# Nanobody substitutions against an aminomethyltransferase folate-binding domain-containing protein

The target is an aminomethyltransferase folate-binding domain-containing protein, possibly a single domain of it.

Target sequence: MSSTEPRRTALDALHRSLGATMTDFAGWDMPLRYGSERDEHNAVRTKAGLFDLSHMGEITVFGPAAAALLDHALVGNISGVKSGRARYTMICGEDGGILDDLIVYRLGDTEYLVVANASNAQVVLDALVERSAGFDAEVRDDRDAYALLAVQGPESAGILASLTDADVAGLKYYAGLPGTVAGVPALVARTGYTGEDGFELFVKPAHAVELWQALTEAGEAAGLVPCGLSCRDTLRLEAGMPLYGNELSPSSRPSTPVSAGW

Starting nanobody, numbered sequentially along the chain: QVQLVESGGGLVQAGGSLRLSCAASGFTISDFVVAWYRQAPGKEREWVAAISGYDGTTKYADSVKGRFTISRDNAKNTVYLQMNSLKPEDTAVYYCYVVGPDGYWGQGTQVTVSA

The predicted pose of the binder on its target:
Amino acid sequence: MSSTEPRRTALDALHRSLGATMTDFAGWDMPLRYGSERDEHNAVRTKAGLFDLSHMGEITVFGPAAAALLDHALVGNISGVKSGRARYTMICGEDGGILDDLIVYRLGDTEYLVVANASNAQVVLDALVERSAGFDAEVRDDRDAYALLAVQGPESAGILASLTDADVAGLKYYAGLPGTVAGVPALVARTGYTGEDGFELFVKPAHAVELWQALTEAGEAAGLVPCGLSCRDTLRLEAGMPLYGNELSPSSRPSTPVSAGW
Amino acid sequence: QVQLVESGGGLVQAGGSLRLSCAASGFTISDFVVAWYRQAPGKEREWVAAISGYDGTTKYADSVKGRFTISRDNAKNTVYLQMNSLKPEDTAVYYCYVVGPDGYWGQGTQVTVSA
Repeated sequence: MSSTEPRRTALDALHRSLGATMTDFAGWDMPLRYGSERDEHNAVRTKAGLFDLSHMGEITVFGPAAAALLDHALVGNISGVKSGRARYTMICGEDGGILDDLIVYRLGDTEYLVVANASNAQVVLDALVERSAGFDAEVRDDRDAYALLAVQGPESAGILASLTDADVAGLKYYAGLPGTVAGVPALVARTGYTGEDGFELFVKPAHAVELWQALTEAGEAAGLVPCGLSCRDTLRLEAGMPLYGNELSPSSRPSTPVSAGW
Repeated sequence: QVQLVESGGGLVQAGGSLRLSCAASGFTISDFVVAWYRQAPGKEREWVAAISGYDGTTKYADSVKGRFTISRDNAKNTVYLQMNSLKPEDTAVYYCYVVGPDGYWGQGTQVTVSA
């Protein structure tokens, strides 16, 4: 039995207090924008933007055969990803379709975090569970175990560095490490969807408001603003603009919720 | 600028072969998964094959296994699709796609297989 009410992130009340225009996306009530989509877009390109991405599909794969399961289920040898690194790949359907483009974080030899697009989260979860048969590994739906905040833009590293003991400057693209941000335990990943430098912070939902407020305060002088799904979509399209005026992308059909996933 | 340029499409008789190329610029294919998709008239775009630029592992849709081979040449920054034993149902526009945060599509190349 599924709820008919949209799901809400741990930041829902905060988004509304900031005057966000809300939208239903992938079964979640999400901020579309807080003001002007154009201003939010430009802030990410020239300064920094702060996003709530807690609607994304977090799935933990763990156990002695976790790497072998992921090698089986995904394109490429996930067992070749070094600890603390991340890799974009795809999960394919049994009959030749694609289920999602997704990122895999290797948190340790026996623990992996898969982050699927919000609209595909259940399909990916079901596929991983089905494919886990015969592997000494478990697949856990952790969508309720995380809040996910993103700080994106050229000022993002400086803002984050002011709040954490983690080595932000030394963190490679497509890498994630545990740390403390503004006193909050977090997985700090140098990943994003904007084409700019940026970070994604995975924390317990109970800490989401505290973290958002700390980032807002630390980023004020650097021009950090809250950003909604509308500008994330335009930033993604601008970065992935097709050649020869092709107006289509992986999500080019209006009904395709693929990599754009908000 | 990221670019993916497909080539090698054309008209071929059933049972024939074609080799498609996807020349990439603005990024290094060895760091990504690259895939071929196709779209027949009136149908949804479907995944055909993928290759990991990291380690060269491949996966294929069931409809093309044993007939198509995806490969890469990292020195030329190019991915290939060798298509053998072509059938009329393989007629489609073939697209190259790079998996990543933003994902990029090429413009496509037409493959037409006549009976």

All structures and changes in binding described here are computed predictions, not measurements.

## The CDR loops near target Gly76 and Gly240

With valine in place of Phe32 and threonine in place of Ser52, the starting binder would probably bind far more weakly. Originally, Phe32 in CDR1 only grazes target Tyr174, and Ser52 in CDR2 lies loosely beside target Val75 and Gly76. The variant has no reliably modelled complex. Such light contacts do not explain so large a loss, and neither substitution can be blamed alone. The starting design remains the running best.

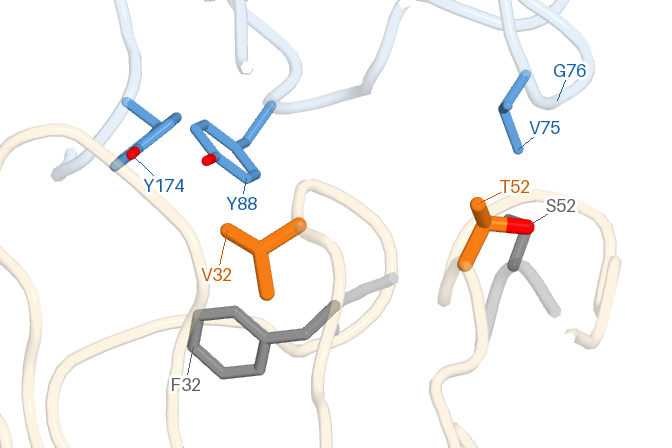
Valine in place of Phe32 and threonine in place of Ser52 are shown near target Val75, Gly76, Tyr88 and Tyr174, with old side chains gray, new ones orange and target residues blue. Dashes in these pictures mark polar contacts in a single prediction; the text follows the consensus of the predictions, so the two can differ.

With isoleucine in place of Asp102 in CDR3, the binder is predicted to bind more strongly. The aspartate only skims target Tyr193, Thr194 and Gly195, whereas the isoleucine rests against target Ala239 and Gly240 as the binder shifts position. A neutral side chain may be easier to bury here than a carboxylate, which is costly to strip of water. This design becomes the running best.

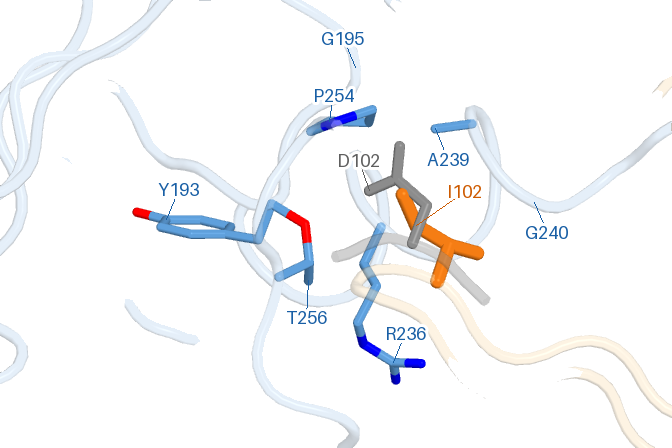
Isoleucine in place of Asp102 is shown with target Tyr193, Gly195, Ala239 and Gly240.

If we introduce asparagine in place of Asp55 in CDR2, the prediction is much looser binding. The aspartate lies against target Asn77 and hydrogen-bonds to its backbone. With asparagine, no dependable binding arrangement emerges. The two side chains are nearly the same size, so the loss suggests a need for the carboxylate, a strong acceptor for a backbone NH. The running best keeps Asp55.

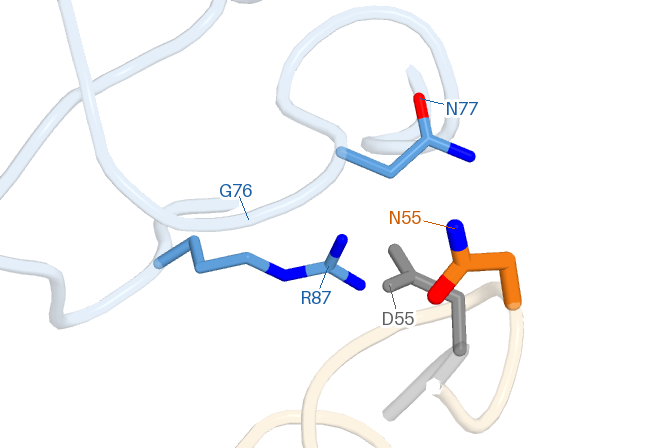
Asparagine in place of Asp55 is shown with target Gly76, Asn77 and Arg87.

## CDR3 and the target strands

If alanine were put in place of Pro101 in CDR3, binding would probably be severely compromised. The proline sits against target Tyr88, while the alanine variant cannot be placed on the target with any certainty. Proline offers a nonpolar ring to the aromatic side chain and also restricts the loop backbone, and either property could matter. The substitution is dropped.

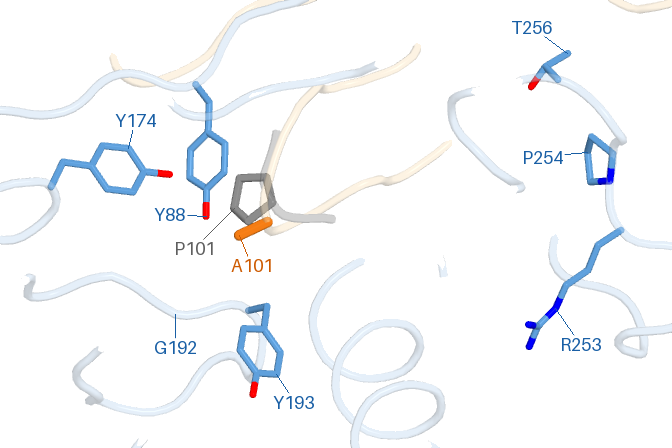
Alanine in place of Pro101 is shown with target Tyr88, Tyr174, Gly192 and Tyr193.

With tyrosine in place of Ala35 and lysine in place of Tyr97, the binder is expected to bind far more weakly. In the running best, Ala35 touches target Met90, and Tyr97 both contacts and hydrogen-bonds to target Asp101. The variant yields no credible complex. A tyrosine may crowd Met90, and a flexible lysine may be a poor replacement for the ring despite its complementary charge, but the effects cannot be separated. Neither is kept.

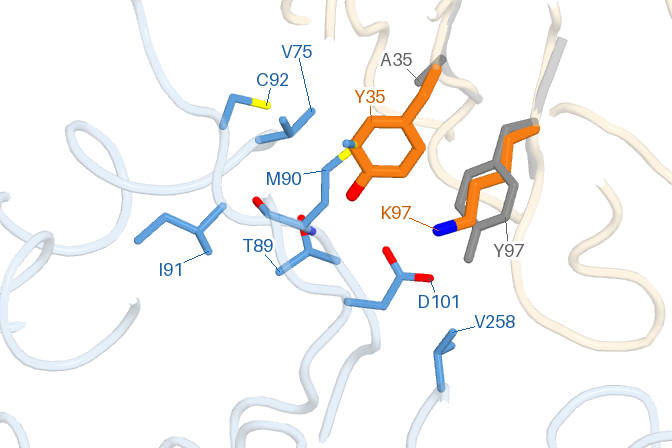
Tyrosine in place of Ala35 and lysine in place of Tyr97 are laid onto the earlier design's position, near target Thr89, Met90 and Asp101.

If we introduce tyrosine in place of Val99 and lysine in place of Pro101, modelled binding is much looser. Val99 fits against target Thr89, Met90 and Asp101, with Pro101 beside target Tyr88. The variant finds no well-defined position on the target. Losing the proline could be enough, given the alanine result, so the effect of the bulky tyrosine is unresolved. The running best is unchanged.

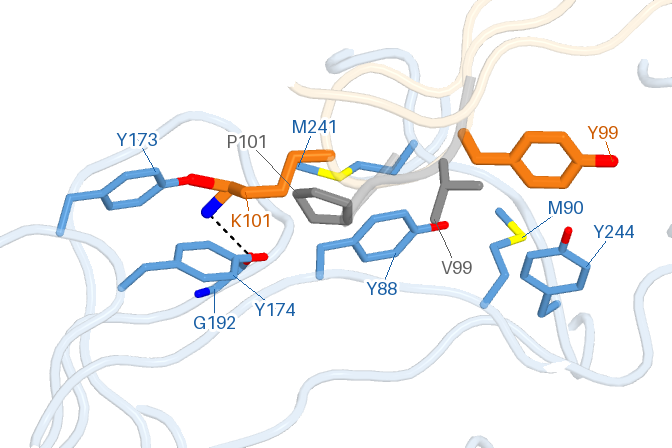
Tyrosine in place of Val99 and lysine in place of Pro101 are shown with target Tyr88, Met90, Tyr174 and Gly192.

With asparagine in place of Ile102 and alanine in place of Gly103, binding would probably be improved. The binder shifts, and residue 102 trades target Ala239 and Gly240 for Met241. Gly103 has no persistent contact, while the alanine brushes target Gly240, Met241 and Pro242. In the binder's framework, Trp47 gains contact with target Gly97, and Trp105 with target Pro257. The gain may come from a reseating of the loop, and cannot be assigned to either substitution alone. Both are carried forward in the new running best.

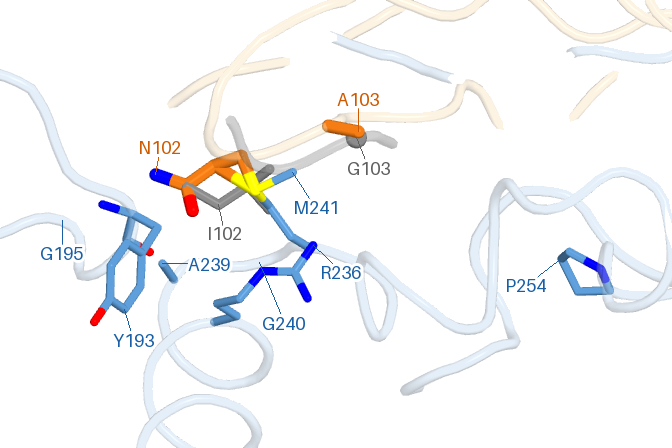
Asparagine in place of Ile102 and alanine in place of Gly103 are shown with target Tyr193, Ala239, Gly240 and Met241.

## The target's Val75–Asn77 loop and Tyr88

With serine in place of Asp55, the binder is predicted to bind far more weakly. The aspartate still holds target Asn77 through close contact and a hydrogen bond to its backbone, and the serine variant gives no trustworthy complex. Serine and asparagine can both form hydrogen bonds, yet neither stands in for aspartate, which points again to the charged group. Asp55 stays.

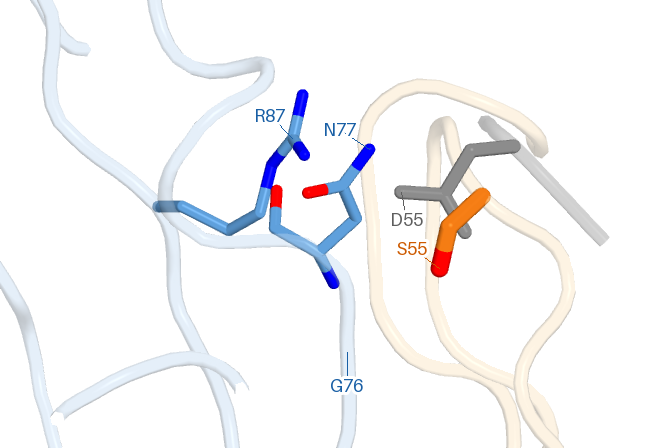
Serine in place of Asp55 is shown with target Gly76, Asn77 and Arg87.

If we introduce valine in place of Ile51 and tyrosine in place of Pro101, the computed result is much looser binding. Ile51 only grazes target Val75, and the valine makes no lasting contact. Pro101 at this stage lies against target Tyr88, Tyr174, Gly192 and Tyr193, and the tyrosine keeps this set except that it exchanges Tyr174 for Thr191. The binder moves, separating its Ala50 from target Val75 and its Trp105 from target Pro257. The result fits a need for proline's particular shape, although the valine may contribute. Neither substitution is retained.

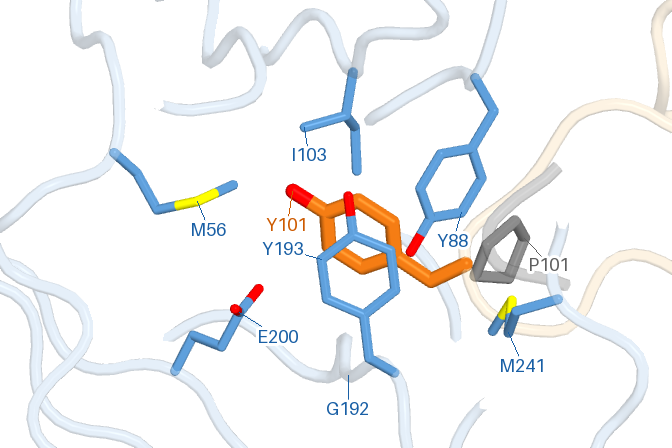
Tyrosine in place of Pro101 is shown with target Tyr88, Gly192, Tyr193 and Met241.

If glutamine were put in place of Ser52, binding would probably be greatly compromised. The serine lightly touches target Val75 and Gly76, whereas the glutamine presses against Gly76 and the binder shifts. Binder Thr57 gains contact with Gly76 but loses its hydrogen bond to that residue's backbone. Binder Ala50 also parts from target Val75, and Trp105 from target Pro257. The longer side chain seems to disturb the fit of its neighbours, so its own closer contact brings no net benefit. The running best keeps Ser52.

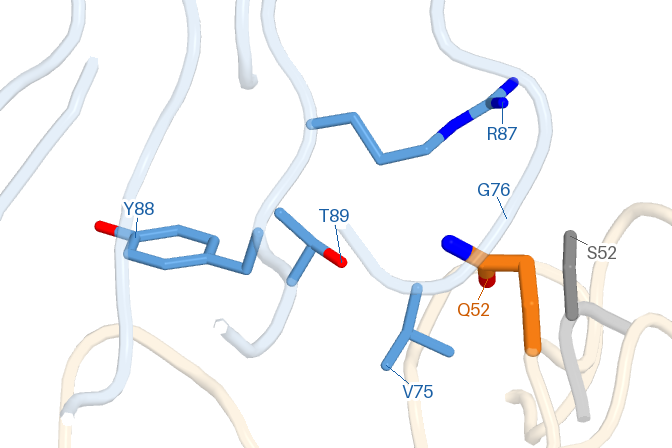
Glutamine in place of Ser52 is shown with target Val75, Gly76, Arg87 and Tyr88.

With serine in place of Asp55 and phenylalanine in place of Gly100, the binder is expected to bind far more weakly. Beforehand, Asp55 hydrogen-bonds to the backbone of target Asn77, and Gly100 just reaches target Tyr88, Met241 and Tyr244. Afterwards, no reliable complex is found. The serine alone already produces such a loss, so this design shows only that phenylalanine does not rescue it. Both substitutions are discarded.

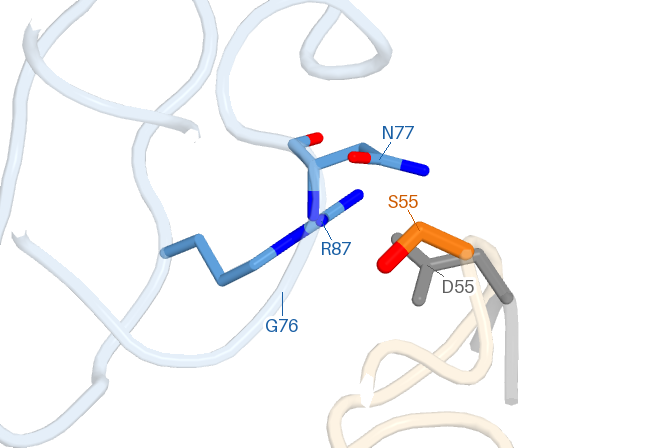
Serine in place of Asp55 is laid onto the earlier design's position, beside target Gly76, Asn77 and Arg87.

If we introduce leucine in place of Phe32 and isoleucine in place of Val99, predicted binding is much looser. Leucine grazes target Tyr174 as phenylalanine does, and isoleucine meets the same target residues as valine: Tyr88, Thr89, Met90 and Asp101. Elsewhere, binder Ala35 loses contact with target Met90, and Thr57 loses its hydrogen bond to the backbone of target Gly76. These conservative changes may upset a close fit, but the contacts do not show which is responsible. The running best stands.

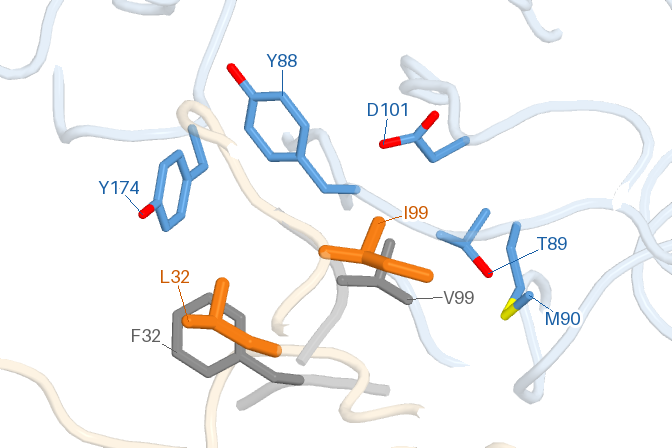
Leucine in place of Phe32 and isoleucine in place of Val99 are shown with target Tyr88, Thr89, Met90, Asp101 and Tyr174.

## The surfaces around target Met90 and Tyr193

With proline in place of Ala50 in CDR2, binding would probably be improved. Alanine contacts target Val75, and proline reaches both Val75 and Met90, so its ring plausibly fills this nonpolar patch better. The accompanying shift has apparent costs. Binder Ala35 leaves target Met90, Trp47 leaves target Ile98, and Trp105 leaves target Pro257, while binder Asp62 approaches the like-charged target Asp95. The design nevertheless becomes the running best.

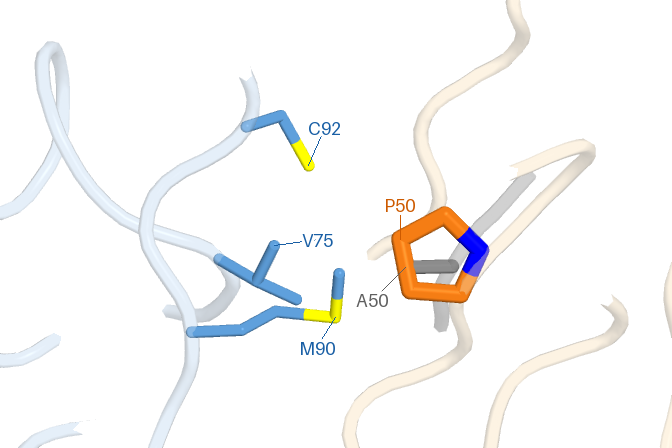
Proline in place of Ala50 is shown with target Val75, Met90 and Cys92.

With glutamate in place of Asn102, the binder is predicted to bind more weakly. In the running best, the asparagine now rests against target Tyr193 and hydrogen-bonds to its backbone. Glutamate bonds instead to the backbone of target Gly195 and contacts Gly195 and Ala239. The binder shifts, and its Asp55 loses a hydrogen bond to target Asn77. Together with the earlier gain on replacing aspartate, this suggests that position 102 suits a neutral side chain better than an acidic one. Asn102 is kept.

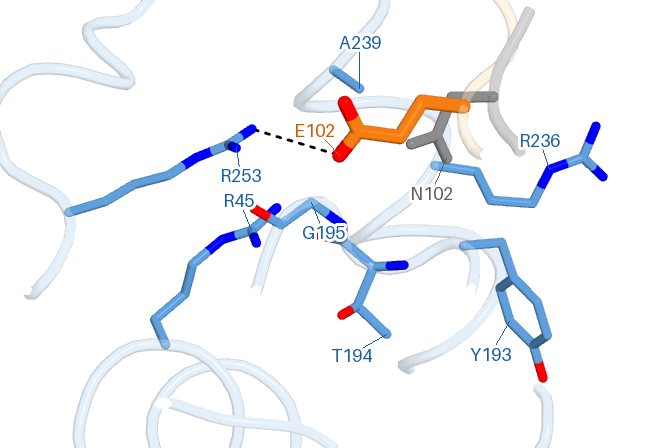
Glutamate in place of Asn102 is shown with target Tyr193, Thr194, Gly195 and Ala239.

If we introduce serine in place of Asp55 and tyrosine in place of Ala103, modelled binding is much looser. Asp55 hydrogen-bonds to both the backbone and the side chain of target Asn77, while Ala103 lightly touches target Gly240, Met241 and Trp262. The variant has no convincing placement on the target. The serine could again account for the loss, which leaves the tyrosine's own effect unknown. Neither is carried forward.

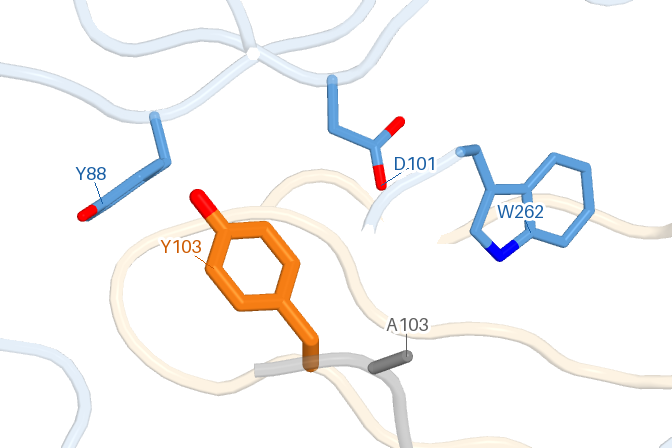
Tyrosine in place of Ala103 is laid onto the earlier design's position, with target Tyr88, Asp101 and Trp262.

## The interface as a whole

The best design overall has proline in place of Ala50, asparagine in place of Asp102 and alanine in place of Gly103. It is predicted to bind far more strongly than the starting nanobody, and its modelled interface is well defined.

Final sequence: QVQLVESGGGLVQAGGSLRLSCAASGFTISDFVVAWYRQAPGKEREWVAPISGYDGTTKYADSVKGRFTISRDNAKNTVYLQMNSLKPEDTAVYYCYVVGPNAYWGQGTQVTVSA

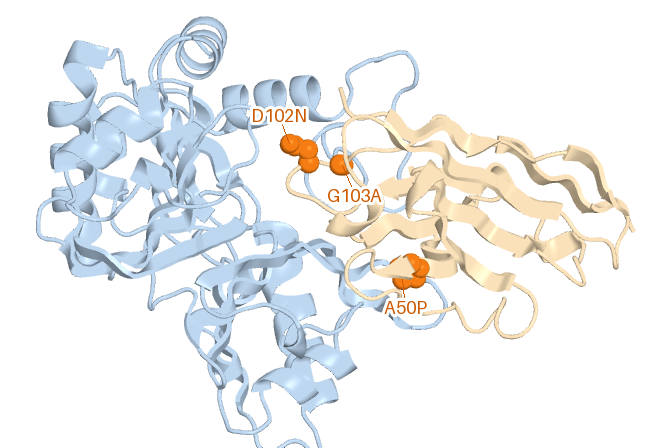
The whole final complex is shown with the target pale blue, the binder pale orange and the side chains that differ from the start as orange spheres.

The predictions favor compact nonpolar side chains over target Val75 and the Tyr88–Met90 strand, supplied by binder Val33, Pro50, Val99 and Pro101. They favor aspartate at binder position 55 to hold target Asn77, with a small serine at 52 beside target Gly76. At 102 they favor a neutral residue, best of those tried being asparagine paired with Ala103, which bonds to the backbone of target Tyr193.

Aromatic binder residues complete the modelled interface, although none is tested alone. Phe32 meets target Tyr174, Tyr37 meets Met90 and Ile98, Tyr54 meets Arg87, and Trp105 meets Leu248 and Trp262. Binder Trp47 hydrogen-bonds to the target backbone at Gly93, Gly96 and Gly97, Tyr97 to target Asp101, and Tyr104 to the backbone of target Ala239.

The predictions argue against replacing Asp55 or Pro101, lengthening residue 52, or placing an acid at 102. Changes at binder positions 32, 35, 97 and 99 also call for caution, though their predicted losses are seen only in combination with other substitutions.